Biochemist: The target is bacterial ribosome-binding factor A: MTRRTERINDLIREELSELLRRSVKDPRLQNFVTVTEVEVSPDLRYAKVFISVLGSEEEKHDVFKALESAGGFLRHELGERLGLRRIPELNFRRDDTMERADRIMRLLKQVNAGGDQGTTDEEPGEGTPEA

The starting antibody Fv, numbered sequentially along each chain, is: VH: EVQLVQSGAEVKKPGESLKISCKGSGYNFTRFRIGWVRQMPGKGLEWMGDIHPYFEEITYSEKFKVQVTISADKSISTAYLQWSSLKASDTAMYYCARGAQVGGGRTAWGFAYWGQGTLVTVSS VL: DIVMTQTPLSLSVTPGQPASISCRSSQSLVNEYGYSYLHWYLQKPGQSPQLLIYKVSNRYSGVPDRFSGSGSGTDFTLKISRVEAEDVGVYYCSQYTPDSDTFGQGTKVEIK

Co-folded model of the target and the binder:
């Protein structure tokens, strides 16, 4: 929203991504987990952190349980890295955008490999111009 | 190497304005808070406030918040301390300082790098 | 604001002897994570302050191991196991909270 808020969002996303890669030891958080977006509240009291997870629904559930357990540690570490005197509380939210994109790519491969088609969810113009 | 280089000594009269500077080099200026610390002649250290240049987040000591303005210009890696109307009681040494690198280089871990100080003398 | 009180305010030490400086806060410095942001600085004559100890007991880079910090809650101590001529100056404790930093009054250490 504001330039200040946008700067805070971007830096939190950067630093949190680094923390998840290098500093959190929980194996559930080191694979196939991406911080896609951060939205800090205008009063800086809390931040929505959007997380994309590639995996089964059970694996996604485990990741979010791990994130909630690590929330206090992650917030503390952000405070030590960002230089803000007050650090927002982290609210982790699911973002399925990357999984949707991957599913669409698999569907496109199936249509191209099969040569027949009938699905309308991809390209209405893929039909044969002849017959 | 991290360096904080402050502007030169100032001799002023009461009622005059003043802006002193602190130029940071050898690190990413926008990512670290710069604080200002006053030391009156023969006295101890007093934290006046600090600024995070990237976020433009300023925190003032209650004692100083109506007396001075803290600012920064990221484009030239410089922080400022400013008075609109000096008083004789503003005669002091003024230091700028940056947070420690240890544990993420934040002010919560103390001030690890200090400027050389700017002596401000205000007399009639 | 949190008031930081140092004792003694002045200390004369024979070279090679230990020195101890006390710092007391007006309220507990233990934060929600169990840490205390309590730091120690030395200002040598004619110089800018330098960080010695951060977060109660951690020596900053380059600080000799004869300096040590300890304490908890409201009571903190800086110890110099063997004072050297280069250790003369004024020692300050300080604290950090999200709202403010506060320094103690300082302790002047001199060589007898």
């Amino acid at each position: 929203m504001t330039r200040r808020t946008e700067r805070i969002n971007d830096l939190i996303r950067e630093e949190l991504s680094e923390l998840l890669r290098r500093s959190v030891k929980d194996p559930r958080l080191q694979n196939f987990v991406t911080v896609t977006e951060v939205e800090v509240s205008p009063d800086l009291r809390y931040a929505k952190v959007f997380i994309s997870v590639l995996g089964s629904e059970e694996e996604k559930h485990d990741v979010f349980k791990a994130l909630e357990s690590a929330g206090g540690f992650l917030r503390h570490e952000l405070g030590e890295r960002l230089g803000l005197r007050r650090i927002p509380e982290l609210n982790f939210r699911r973002d399925d955008t990357m999984e949707r994109a991957d599913r669409i790519m698999r569907l496109l491969k199936q249509v191209n490999a099969g040569g027949d088609q009938g699905t309308t969810d991809e390209e209405p113009g893929e039909g044969t111009p002849e017959a | 190497e991290v360096q904080l280089v402050q502007s030169g000594a100032e001799v002023k009269k009461p009622g005059e304005s003043l802006k002193i500077s602190c130029k940071g080099s050898g690190y990413n200026f926008t990512r670290f808070r710069i604080g200002w610390v006053r030391q009156m002649p023969g006295k101890g250290l007093e934290w006046m406030g600090d600024i995070h240049p990237y976020f433009e987040e300023i925190t003032y000591s209650e004692k100083f918040k109506v007396q001075v303005t803290i600012s920064a210009d990221k484009s030239i890696s410089t922080a400022y301390l400013q008075w609109s109307s000096l008083k004789a009681s503003d005669t002091a040494m003024y230091y700028c300082a940056r947070g420690a690198q240890v544990g993420g280089g934040r002010t919560a871990w103390g001030f690890a790098y200090w400027g050389q100080g700017t002596l401000v003398t205000v007399s009639s | 604001d949190i008031v930081m009180t140092q004792t003694p305010l002045s200390l004369s030490v024979t070279p090679g002897q230990p020195a101890s400086i006390s710092c007391r806060s007006s309220q507990s410095l233990v934060n929600e994570y169990g840490y205390s942001y309590l730091h120690w600085y030395l200002q040598k004559p004619g110089q800018s302050p330098q960080l010695l100890i951060y977060k109660v007991s951690n020596r900053y880079s380059g600080v000799p191991d004869r300096f040590s910090g300890s304490g908890s809650g409201t009571d903190f101590t800086l110890k110099i196991s063997r004072v050297e001529a280069e250790d003369v100056g004024v020692y300050y404790c300080s604290q950090y909270t999200p709202d403010s930093d506060t320094f103690g009054q300082g302790t002047k250490v001199e060589i007898k």

Structural biologist: Every structure and binding effect here is computed, not measured.

Biochemist: How would you characterise the effect of heavy-chain W109→Q on binding?

Structural biologist: Favourable: predicted binding improves, and this design becomes the reference. In CDR-H3, tryptophan lies against target E80 and hydrogen-bonds to it, whereas glutamine only grazes target G79, G83 and L84. Light-chain K55 gains a salt bridge to target E80, which may suit that carboxylate better.

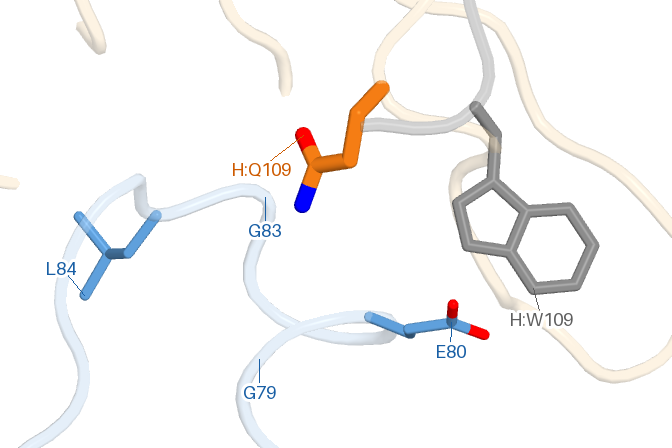
Heavy-chain W109→Q, with the old side chain gray, the new one orange, and target G79, E80, G83 and L84 blue. Throughout, dashed lines are the polar contacts of just the one model drawn; the description keeps to bonds found in a majority of the models.

Biochemist: In what direction, if any, does heavy-chain F55→Q move binding?

Structural biologist: Downward, in the prediction. This CDR-H2 phenylalanine rests on target I8, L11, L82 and L84. Glutamine keeps target I8 and L84 and reaches L44, but loses the other two and a backbone hydrogen bond to target R4. A polar amide probably suits this hydrophobic patch poorly.

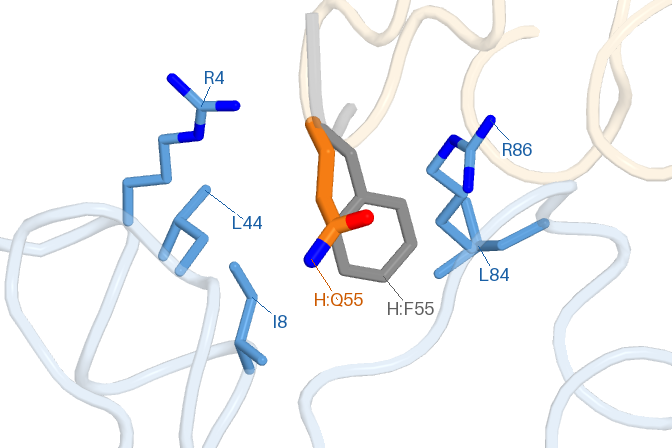
Heavy-chain F55→Q near target I8, L44 and L84, with the old binder laid onto the new pose.

Biochemist: What do heavy-chain R31→S, E57→K and T59→P do together?

Structural biologist: They severely impair predicted binding. The antibody cannot be placed reliably, so its new contacts are unknown. In the reference, heavy-chain R31 meets target L11 and E15, while heavy-chain E57 and T59 contact target R85. Losing a salt bridge, reversing a charge or constraining the backbone could each contribute.

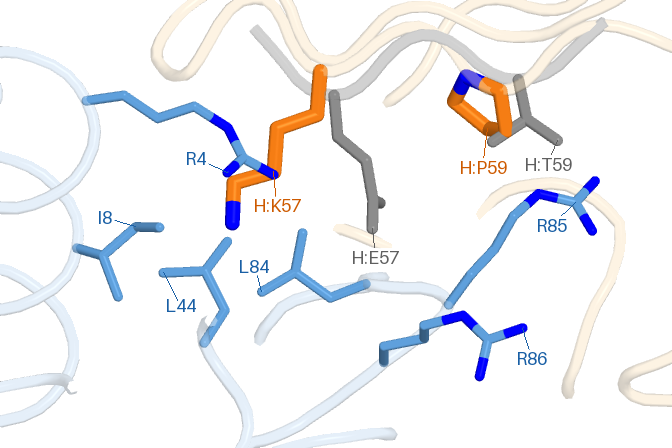
Heavy-chain E57→K and T59→P laid onto the earlier pose, near target R4, L84, R85 and R86.

Biochemist: What is the effect of heavy-chain R33→E?

Structural biologist: Strongly unfavourable: modelled binding suffers greatly. This CDR-H1 arginine sits near target R85, so an acid might seem the better partner. However, heavy-chain D50 and light-chain D101 already pair with that residue, and another acid may crowd them. With no dependable model of the complex, that remains a guess.

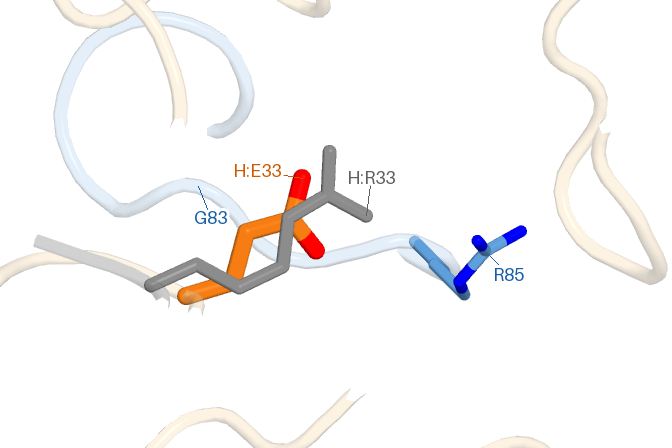
Heavy-chain R33→E with target G83 and R85.

Biochemist: Which way does heavy-chain T59→D move binding?

Structural biologist: Downward, as computed. Like threonine, aspartate at this CDR-H2 position lies against target R85, and it adds a salt bridge. The contacts alone don't explain the decline, though stripping water from another carboxylate may cost more than the bridge returns.

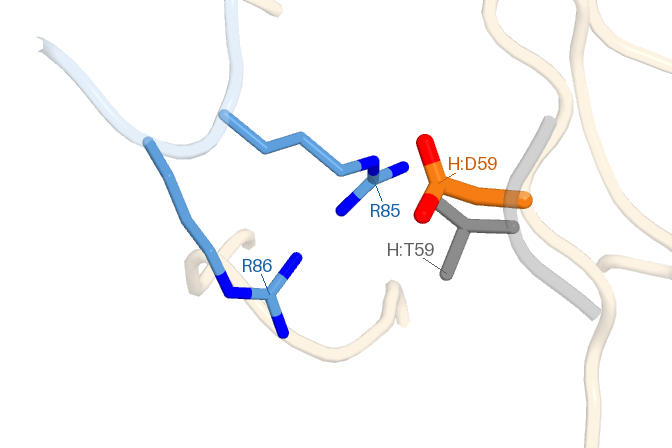
Heavy-chain T59→D with target R85 and R86.

Biochemist: Explain what heavy-chain F55→V does.

Structural biologist: It enhances predicted binding and joins heavy-chain Q109 in the reference. Valine keeps target I8, L11 and L84 and adds R7, giving up L82 and the backbone bond to R4. Nearby, heavy-chain Y54 gains a hydrogen bond to target D10, and heavy-chain E57 a salt bridge to target R4. A compact hydrophobe may satisfy the patch while letting its neighbours settle.

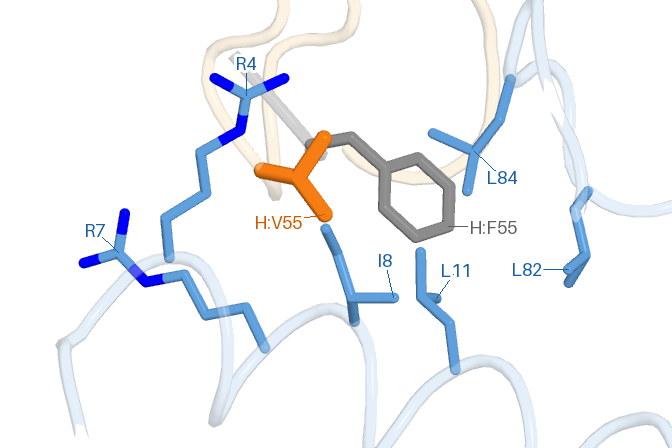
Heavy-chain F55→V with target R7, I8, L11, L82 and L84.

Biochemist: Characterise heavy-chain Y54→M and R106→N combined with light-chain Y33→H.

Structural biologist: Unfavourable: predicted binding suffers. In CDR-H2, methionine keeps target L11 but loses the hydrogen bonds to target R7 and D10. In CDR-H3, asparagine gives up a salt bridge to target E77 and makes a backbone bond to target R81. The CDR-L1 histidine still meets target H76. Lost polar contacts may matter, but no single change can be blamed.

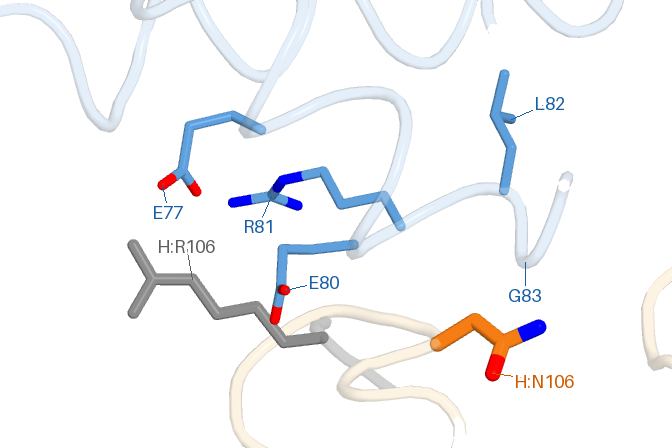
Heavy-chain R106→N with target E77, E80 and R81.

Biochemist: Where do heavy-chain G99→N, A100→G and Q109→W take binding?

Structural biologist: Upward, in the prediction, and all three enter the reference. Heavy-chain positions 99 and 100 make no lasting target contact before or after. The returning tryptophan now rests on target G83 rather than E80, while heavy-chain E57 loses its bridge to target R4. Since glutamine fares better in the starting loop, the accompanying changes may reshape CDR-H3 to accommodate the ring, but their contributions aren't separated.

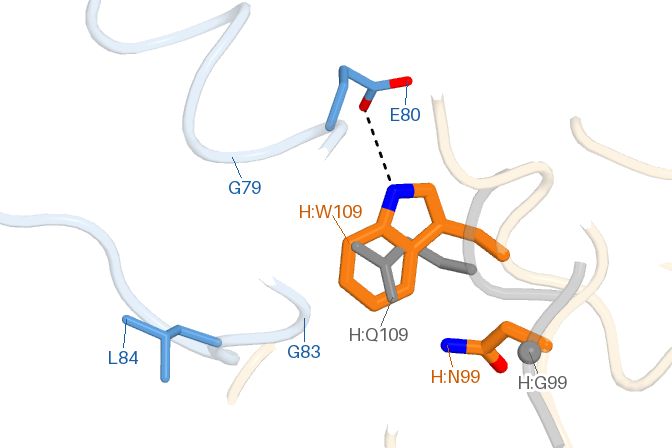
Heavy-chain Q109→W and G99→N with target G79, E80, G83 and L84.

Biochemist: What does light-chain Y35→L do?

Structural biologist: It leaves predicted binding about unchanged, so the reference keeps tyrosine. That CDR-L1 residue hydrogen-bonds to target H76 and E80, whereas leucine only brushes the histidine. Heavy-chain E57 gains contacts with target R4 and R85, which may compensate.

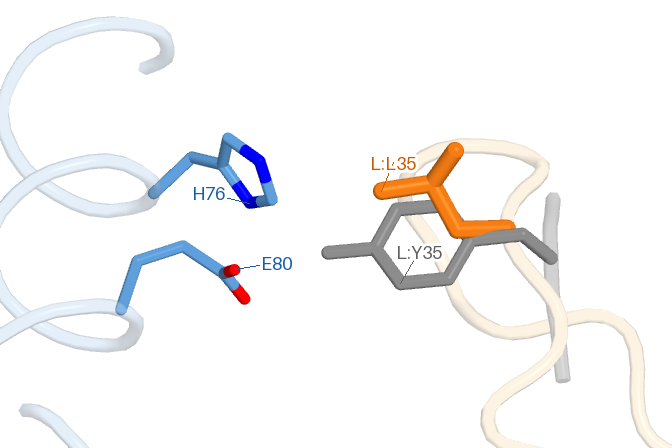
Light-chain Y35→L with target H76 and E80.

Biochemist: How would you describe the effect of heavy-chain E57→D?

Structural biologist: Neutral: modelled binding is essentially unaltered, and glutamate stays. It only skims target R4, L84 and R85 in this reference, and the shorter aspartate skims just the first. Heavy-chain V55 loses contact with target L84, apparently at little cost.

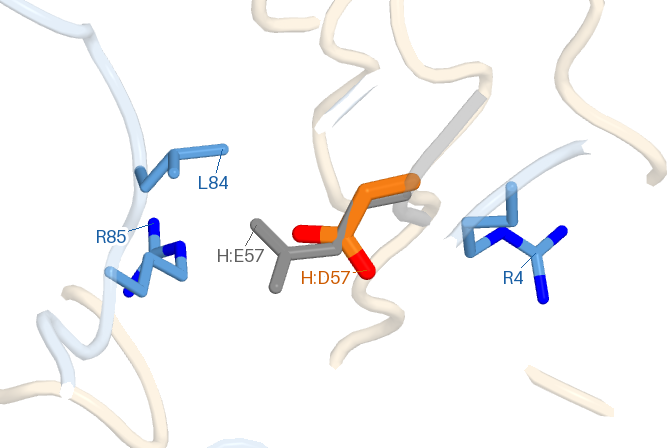
Heavy-chain E57→D with target R4, L84 and R85.

Biochemist: In what direction do heavy-chain H52→Q and R106→I, with light-chain S36→T, move binding?

Structural biologist: Downward, by prediction. The CDR-H2 histidine hydrogen-bonds to the backbone of target L82 and lies against G83 and L84; glutamine retains only the last contact. Isoleucine keeps target E80 but cannot bridge to E77, and light-chain position 36 has no persistent contact either way. Heavy-chain E56 also loses its bridge to target R7. This design alone cannot apportion the cost.

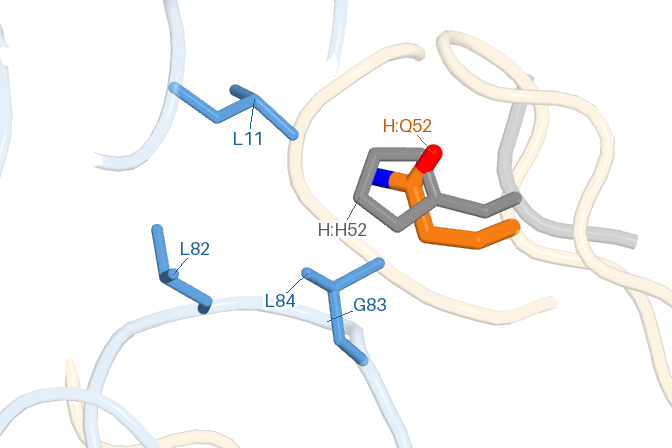
Heavy-chain H52→Q with target L11, L82, G83 and L84.

Biochemist: Explain what heavy-chain R106→L does on its own.

Structural biologist: It impairs computed binding. Leucine lies against target E80 and R81 and removes a positive charge from beside the latter, but forfeits the salt bridge to target E77. Heavy-chain R31 also loses its bridge to target E14. Whether either loss causes the decline is unclear.

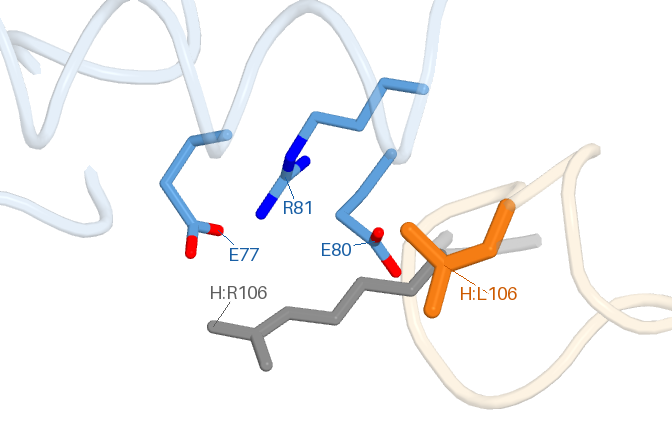
Heavy-chain R106→L with target E77, E80 and R81.

Biochemist: Characterise the effect of heavy-chain R33→L.

Structural biologist: Unfavourable: predicted binding suffers. Here arginine hydrogen-bonds to the backbone of target G83 and presses against both G83 and R85, which leucine scarcely reaches. Heavy-chain R31 also loses target L11 and E14. Arginine's reach and hydrogen bonding seem to outweigh the nearby like charge.

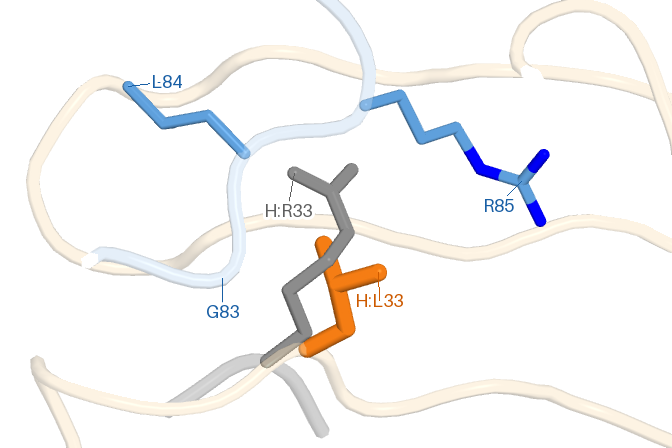
Heavy-chain R33→L with target G83, L84 and R85.

Biochemist: Which way, if any, does heavy-chain H52→V shift binding?

Structural biologist: Downward, in the model. Like glutamine, valine keeps target L84 but loses G83 and the hydrogen bond to the L82 backbone. That shared pattern suggests histidine's ring places a polar group and a flat surface just where this target loop needs them.

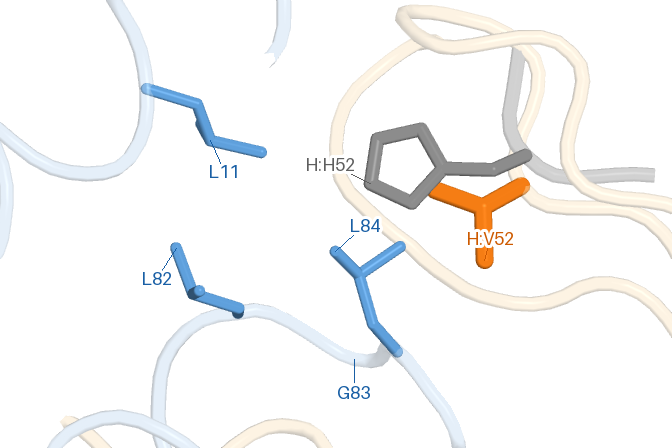
Heavy-chain H52→V with target L11, L82, G83 and L84.

Biochemist: What do heavy-chain R33→G and G105→K do alongside light-chain D99→Y?

Structural biologist: They impair predicted binding. The CDR-H3 lysine turns a glancing contact into salt bridges with target E77 and E80. However, the new glycine loses arginine's hold on target G83 and R85, and the CDR-L3 tyrosine loses aspartate's bridge to target R86. Heavy-chain G104 also drops its backbone bond to target R81. The losses plausibly dominate, leaving the lysine's own value unknown.

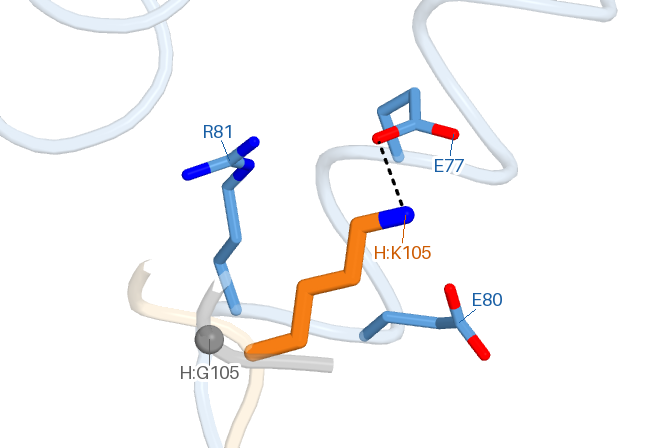
Heavy-chain G105→K with target E77, E80 and R81.

Biochemist: What is the effect of heavy-chain R106→I alone?

Structural biologist: Neutral: computed binding is about the same, and the reference keeps arginine. Isoleucine retains target E80 without the E77 salt bridge, so losing that bridge cannot by itself explain leucine's result. The contacts don't clearly account for the difference. This also points suspicion toward heavy-chain H52→Q in the earlier combination, without proving it responsible.

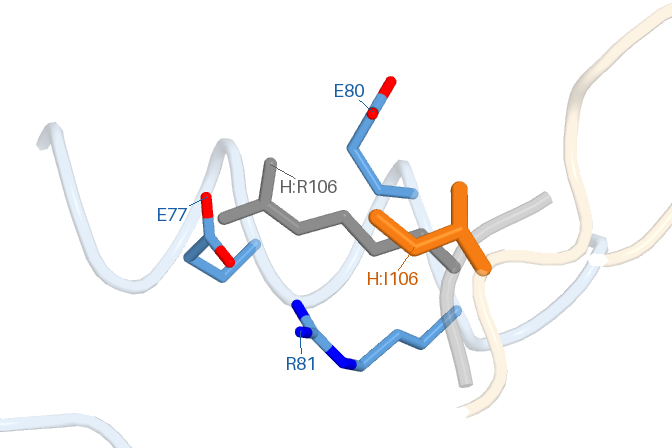
Heavy-chain R106→I with target E77, E80 and R81.

Biochemist: Which design ranks best overall?

Structural biologist: The one carrying heavy-chain F55→V, G99→N and A100→G, with heavy-chain W109 as at the start. Its predicted binding is far better than the starting design's, although the modelled interface is only moderately confident.

Its sequence is: VH: EVQLVQSGAEVKKPGESLKISCKGSGYNFTRFRIGWVRQMPGKGLEWMGDIHPYVEEITYSEKFKVQVTISADKSISTAYLQWSSLKASDTAMYYCARNGQVGGGRTAWGFAYWGQGTLVTVSS VL: DIVMTQTPLSLSVTPGQPASISCRSSQSLVNEYGYSYLHWYLQKPGQSPQLLIYKVSNRYSGVPDRFSGSGSGTDFTLKISRVEAEDVGVYYCSQYTPDSDTFGQGTKVEIK

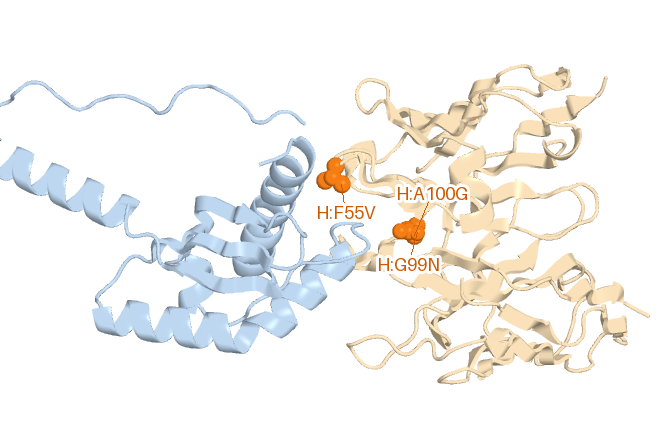
The whole final complex, with the target pale blue, the binder pale orange and side chains that differ from the start as orange spheres.

Biochemist: What does this target want from a binder?

Structural biologist: The predictions favour a close fit to the target loop from L82 to R86. Heavy-chain R33 and H52 hydrogen-bond to its backbone, and every design replacing either fares worse. Heavy-chain D50 and light-chain D101 pair with target R85, and light-chain D99 with target R86, though none of these acids is changed alone.

At the target's hydrophobic patch around I8 and L84, they favour a compact nonpolar residue at heavy-chain 55: valine over phenylalanine, and phenylalanine over glutamine. Target E80 takes polar partners, including light-chain Y37 and K55. Tryptophan at heavy-chain 109 appears to depend on its loop, and is best kept with heavy-chain N99 and G100.

There is some latitude for aspartate at heavy-chain 57, leucine at light-chain 35 and isoleucine, though not leucine, at heavy-chain 106. The predictions argue against adding acids at heavy-chain 33 or 59 simply because target R85 is close, and against trading contacts with the target loop for salt bridges elsewhere.